# Designing an antibody against UPF0342 protein BT9727_0768

Our target was UPF0342 protein BT9727_0768 from *Bacillus thuringiensis* subsp. *konkukian*.

Target sequence: MTKNIHDVAYELQKAIAENDDFKTLKESYAAVQADAASKNLFDEFRTMQLSLQQKMMQGQEITEEDNQQAQEVVVRIQQDAKITKLMETEQRLNVVIGDVNKIIMKPLEELYSAQQQA

Starting antibody Fv, numbered sequentially along each chain: VH: EVQLLESGGGLVQPGGSLRLSCAASGFDLSFYLISWVRQAPGKGLEWVSSIWGYLGNTYYADSVKGRFTISRDNSKNTLYLQMNSLRAEDTAVYYCARDGLGIEEVLFGLGVWGQGTTVTVSS VL: QAVLTQPASLSASPGASASLTCTLRSGINVGKKSIYWYQQKPGSPPQYLLRYSSESNKQQGSGVPSRFSGSKDASANAGILLISGLQSEDEADYYCMIRDKMSFVFGGGTKLTVL

Every structure and binding effect here was computed, and none was measured.

## Around the heavy CDR-H3 loop

We began with heavy G53→V and heavy E105→K, in an antibody that could not be placed reliably on the target. The pair was predicted to be advantageous and became our reference, the best design so far. Neither new residue made consistent contact, so the contacts offered no explanation.

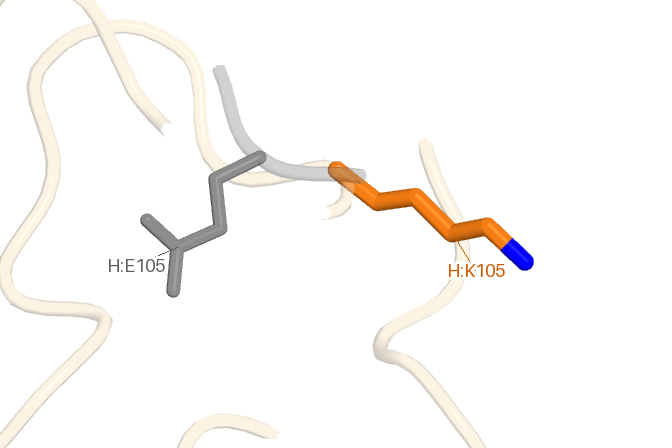
Heavy E105→K, with the old side chain gray and the new one orange; target residues, blue in other close-ups, were too distant to draw. Only one of the repeated predictions is pictured each time, with dashes for its possible hydrogen bonds; the text counts only contacts that most of the models share.

Next came heavy I103→D, where the isoleucine had only grazed target Q71. This mutation was expected to enhance affinity and was kept. The aspartate brushed target N67 and Q71, while heavy N57 gained packing and a hydrogen bond with target Q53. Perhaps a polar residue suited those amide neighbors better than a poorly buried hydrophobic one.

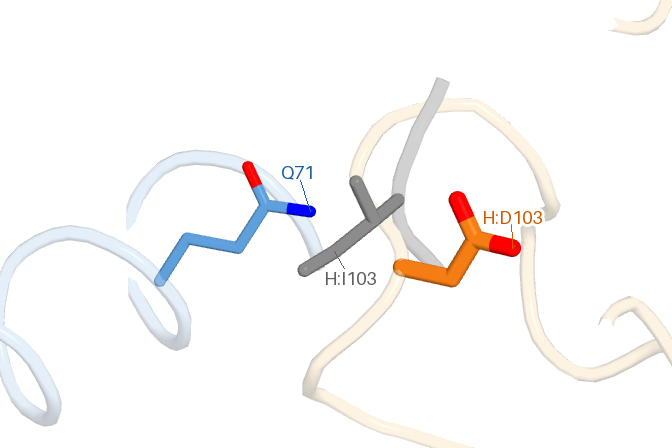
Heavy I103→D beside target Q71.

The following step paired heavy G102→L with heavy G111→A. The first glycine had lightly touched target Q71, and the second had no regular partner. The pair was predicted to be tolerated, without gain, so the reference stood. The leucine lay against target A70, Q71 and V74, and the alanine found nothing. Losing hydrogen bonds to target Q53 and E61 may have offset gains elsewhere.

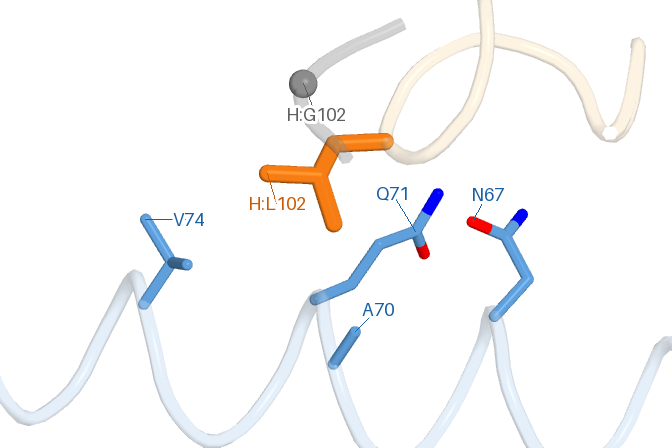
Heavy G102→L with target N67, A70, Q71 and V74.

Then came heavy E104→S, replacing a glutamate that had rested against target Q71. The variant was predicted to bind more tightly and became the reference. The serine's backbone hydrogen-bonded to target N67, and heavy W52 gained a hydrogen bond to target Q49. A smaller, neutral residue beside heavy D103 may have let the loop settle.

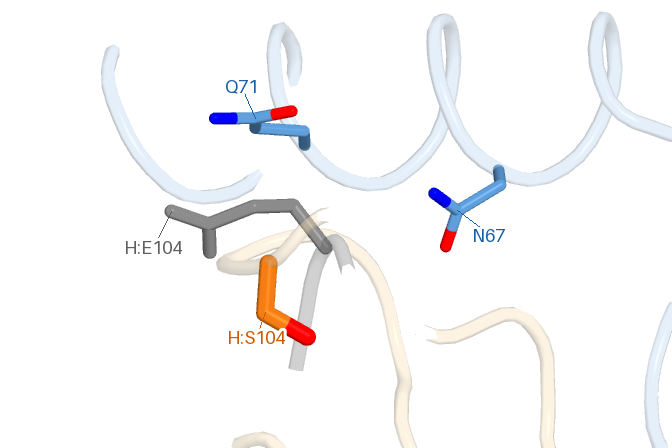
Heavy E104→S with target N67 and Q71.

## The second loop of each chain

What about heavy L55→G? That leucine had packed against target Q49, L50 and Q53. Its removal was predicted to be severely damaging and was rejected. The antibody shifted, the glycine backbone bonded to target N94, heavy F31 left target F45, and heavy W52 left target Q49. The leucine probably helped position this version of the antibody.

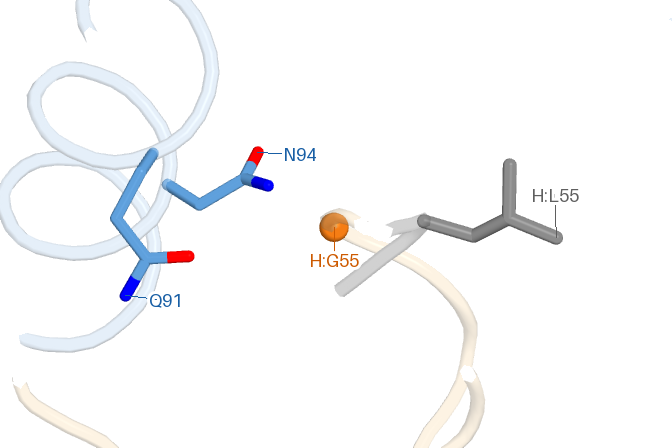
Heavy L55→G with target Q91 and N94.

On the other chain, light N57→K changed a residue with no lasting target contact. It was expected to enhance affinity slightly and joined the reference. The lysine found no stable partner either, and heavy W52 lost its packing on target Q49. Attraction to nearby target E64 was conceivable, but the contacts did not explain the gain.

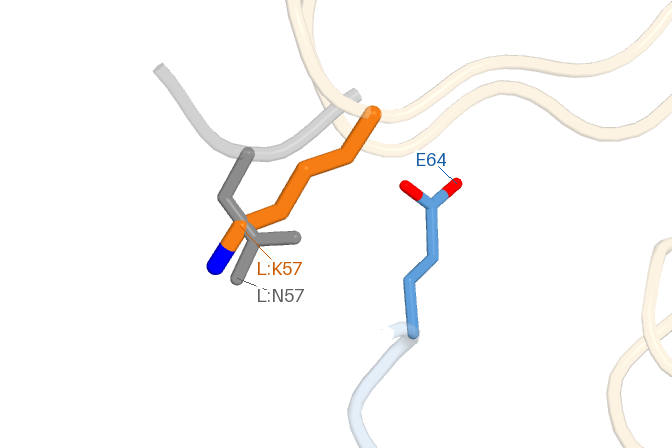
Light N57→K near target E64.

## Along the target helix from E64 to V74

Back in CDR-H3, we had heavy D103→L with heavy S104→E. The aspartate had skimmed target N67 and Q71, and the serine backbone had bonded to target N67. This design was predicted to bind more weakly and was dropped. Both new residues packed on the helix and made backbone hydrogen bonds to target N67 and Q71, but heavy Y54 lost target F42, R46 and Q49. Local gains seemed to carry a distant cost, though we could not apportion the blame.

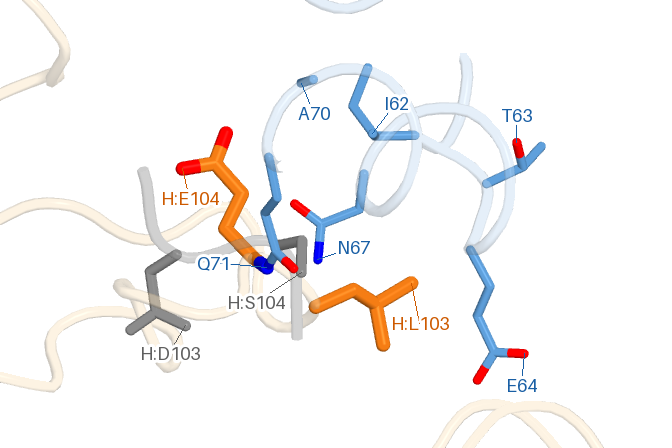
Heavy D103→L and S104→E with target E64, N67, A70 and Q71.

Heavy G102→L then appeared alone, replacing a glycine whose backbone now bonded to target Q71. Predicted affinity hardly moved, and the reference stayed. The leucine's backbone bonded to target N67 and Q71, while heavy Y54 again gave up packing, suggesting an even trade.

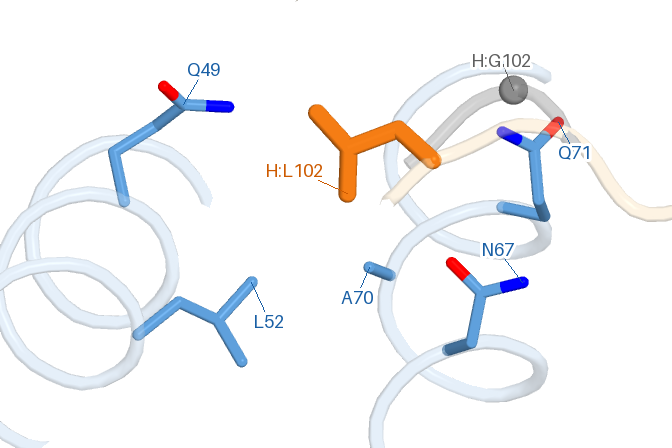
Heavy G102→L with target Q49, L52, N67, A70 and Q71.

Heavy G102→Y put an aromatic ring in place of that same glycine. It was predicted to be tolerated but no better, and was not kept. The tyrosine retained the backbone bond, covered target A70 and V74, and hydrogen-bonded to target Q49, while heavy N57 lost its bond to target Q53. Apparently this position had room for bulk without rewarding it.

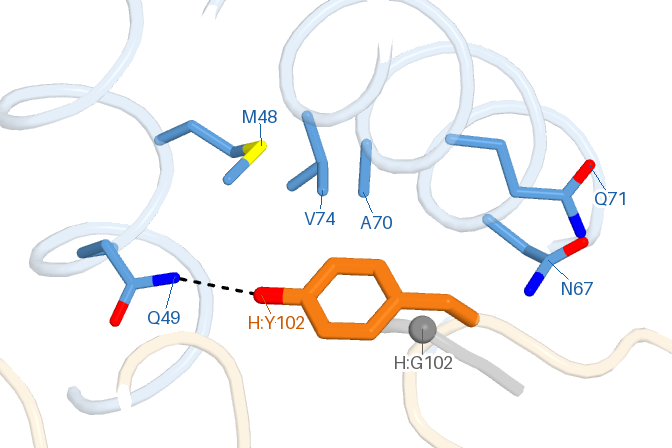
Heavy G102→Y with target Q49, A70, Q71 and V74.

## Across the heavy-chain loops

The next step combined heavy S30→L and heavy G102→L. The serine had hydrogen-bonded to target Q91, and the glycine backbone to target Q71. Together they were predicted to be slightly advantageous, and both were carried forward. Heavy L30 nestled against target M87 and Q91, while heavy L102 met target Q71 and V74 and bonded through its backbone to target N67. Since heavy G102→L alone had been neutral on the same reference, the gain pointed to heavy L30, plausibly through hydrophobic contact with the methionine.

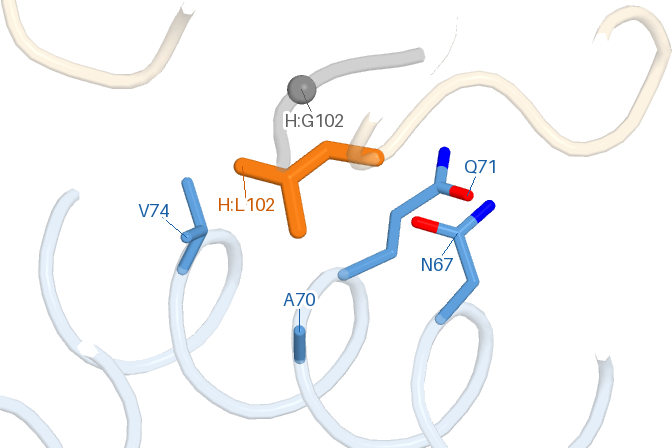
Heavy G102→L among target N67, A70, Q71 and V74.

On this background, heavy L55→G again removed the side chain lying across target Q49, L50 and Q53. It was expected to reduce affinity and was discarded. The glycine scarcely reached target Q49, and heavy F31 and W52 both lost contacts, suggesting that the aromatic anchors had loosened.

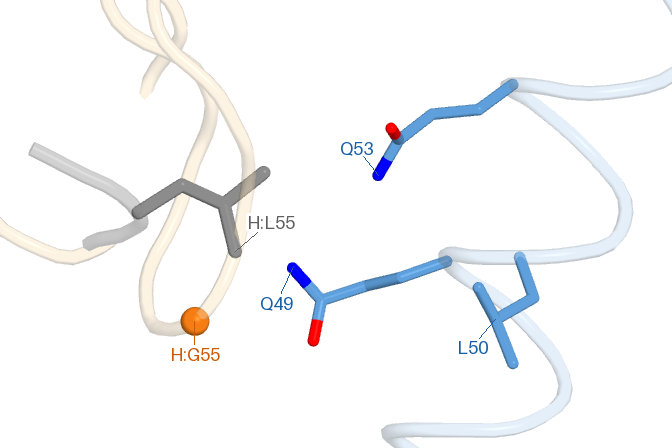
Heavy L55→G with target Q49, L50 and Q53.

Then came heavy F31→R. The phenylalanine had sat among target F45, V74, I77, Q78 and M87. The variant was predicted to bind far more weakly, so the reference held. No dependable binding geometry emerged, probably because this largely hydrophobic pocket could not accommodate a charge in place of the ring.

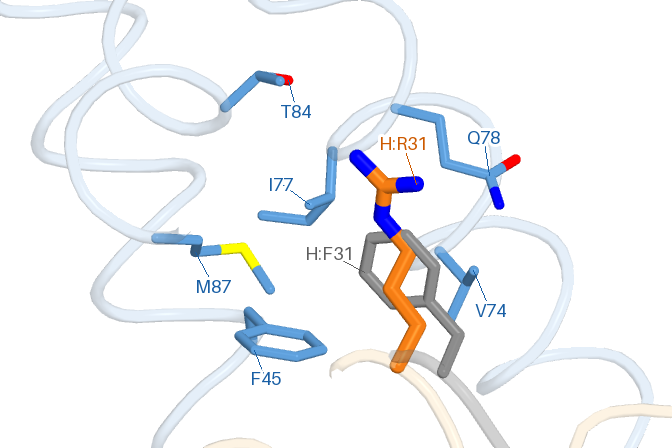
Heavy F31→R with target F45, V74, I77, Q78 and M87.

Another step joined heavy L55→G to heavy L102→G, removing side chains that had touched target Q49, L50 and Q53, and target Q71 and V74, respectively. The combination was predicted to be damaging and was set aside. Heavy G55 made only glancing contacts, and heavy G102 bonded through its backbone to target Q71. Heavy F31 and W52 lost contacts as they had with heavy L55→G alone, making that mutation the likelier cause.

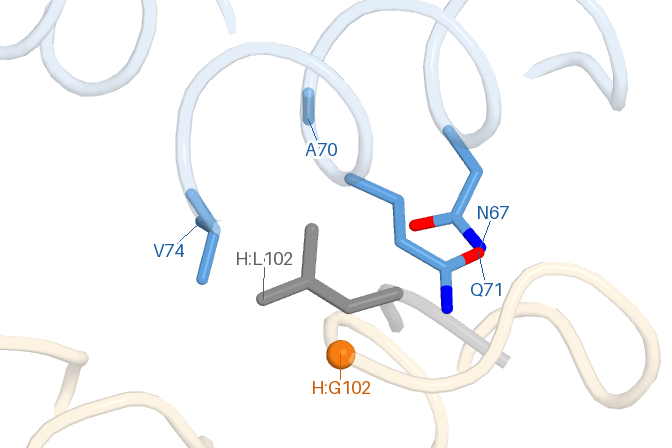
Heavy L102→G with target N67, A70, Q71 and V74.

Heavy L55→G was also paired with heavy N57→D. The leucine had covered target Q49, L50 and Q53, and the asparagine had hydrogen-bonded to target Q53. This design was predicted to bind slightly more tightly and became the reference. The glycine made no sustained contact, the aspartate kept the bond, and heavy Y54 exchanged packing on target Q49 for target F42 and E90. Because the glycine alone had hurt the same reference, the aspartate appeared to compensate. Perhaps its charged hydrogen bond steadied the loop, since heavy F31 and W52 held their contacts this time.

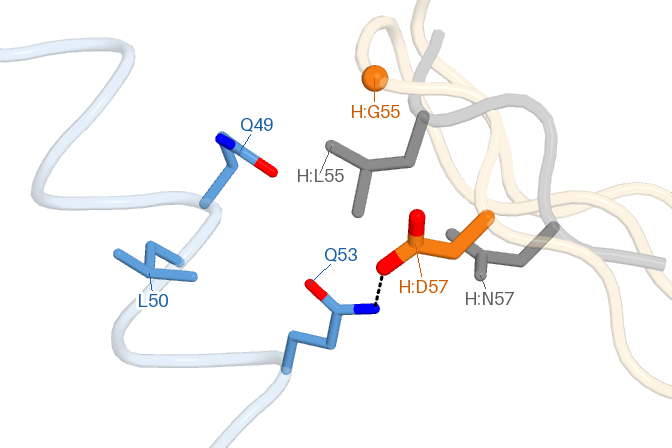
Heavy L55→G and N57→D with target Q49, L50 and Q53.

We then came to heavy F31→I with heavy W52→S. The phenylalanine had filled the pocket around target F45, while the tryptophan had bonded to target Q49 and leaned on target L52, Q53 and M56. The pair was expected to reduce affinity greatly and was rejected. The antibody could no longer be positioned with confidence. Smaller side chains probably left too much surface uncovered, though neither mutation was tested alone.

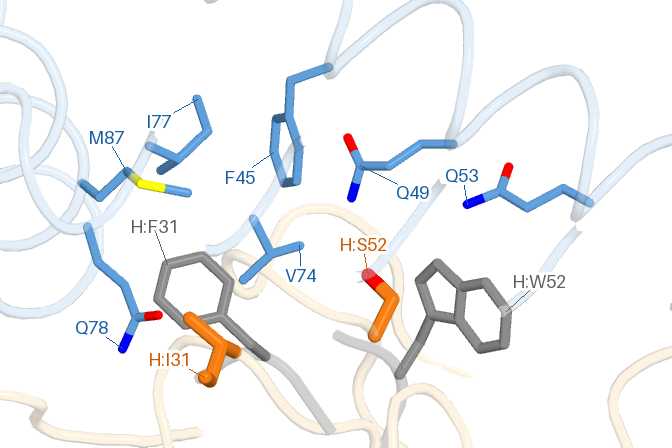
Heavy F31→I and W52→S with target F45, Q49, Q53, V74, I77, Q78 and M87.

## The whole interface

The best design carried heavy S30→L, G53→V, L55→G, N57→D, G102→L, I103→D, E104→S and E105→K, plus light N57→K. It had a confidently modelled interface and was predicted to bind far more tightly than the start.

Its sequence: VH: EVQLLESGGGLVQPGGSLRLSCAASGFDLLFYLISWVRQAPGKGLEWVSSIWVYGGDTYYADSVKGRFTISRDNSKNTLYLQMNSLRAEDTAVYYCARDGLLDSKVLFGLGVWGQGTTVTVSS VL: QAVLTQPASLSASPGASASLTCTLRSGINVGKKSIYWYQQKPGSPPQYLLRYSSESKKQQGSGVPSRFSGSKDASANAGILLISGLQSEDEADYYCMIRDKMSFVFGGGTKLTVL

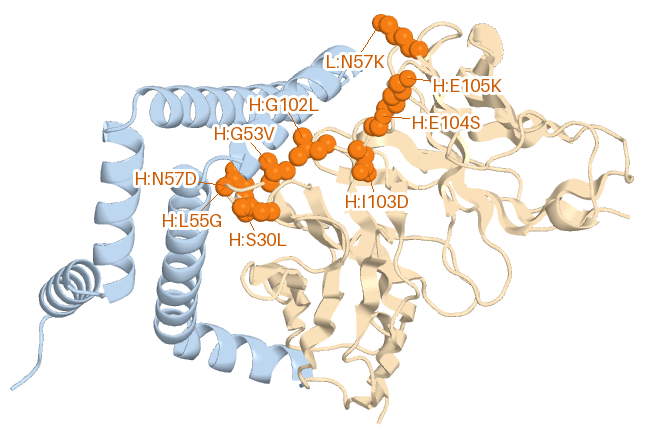
The final complex, with the target pale blue, the antibody pale orange and the mutated side chains as orange spheres.

So what did this target want? The predictions favored an aromatic core: heavy F31 in the pocket around target F45, heavy W52 against target L52, Q53 and M56, and heavy Y54, never itself varied, between target F42 and E90. A leucine at heavy 30 modestly extended that core over target M87.

Around it, they favored small polar residues at heavy 103 and 104, facing target N67 and Q71, while heavy 102 accepted glycine, leucine or tyrosine. Other modelled contacts went untested, including heavy F108 and light M102 on target M56, and salt bridges from light R51 and R99 to target E64 and E61, respectively.

The predictions argued against putting arginine at heavy 31, shrinking heavy F31 and W52 together, or trimming heavy L55 to glycine without aspartate at heavy 57. New contacts in one loop were worth little when they cost contacts in another.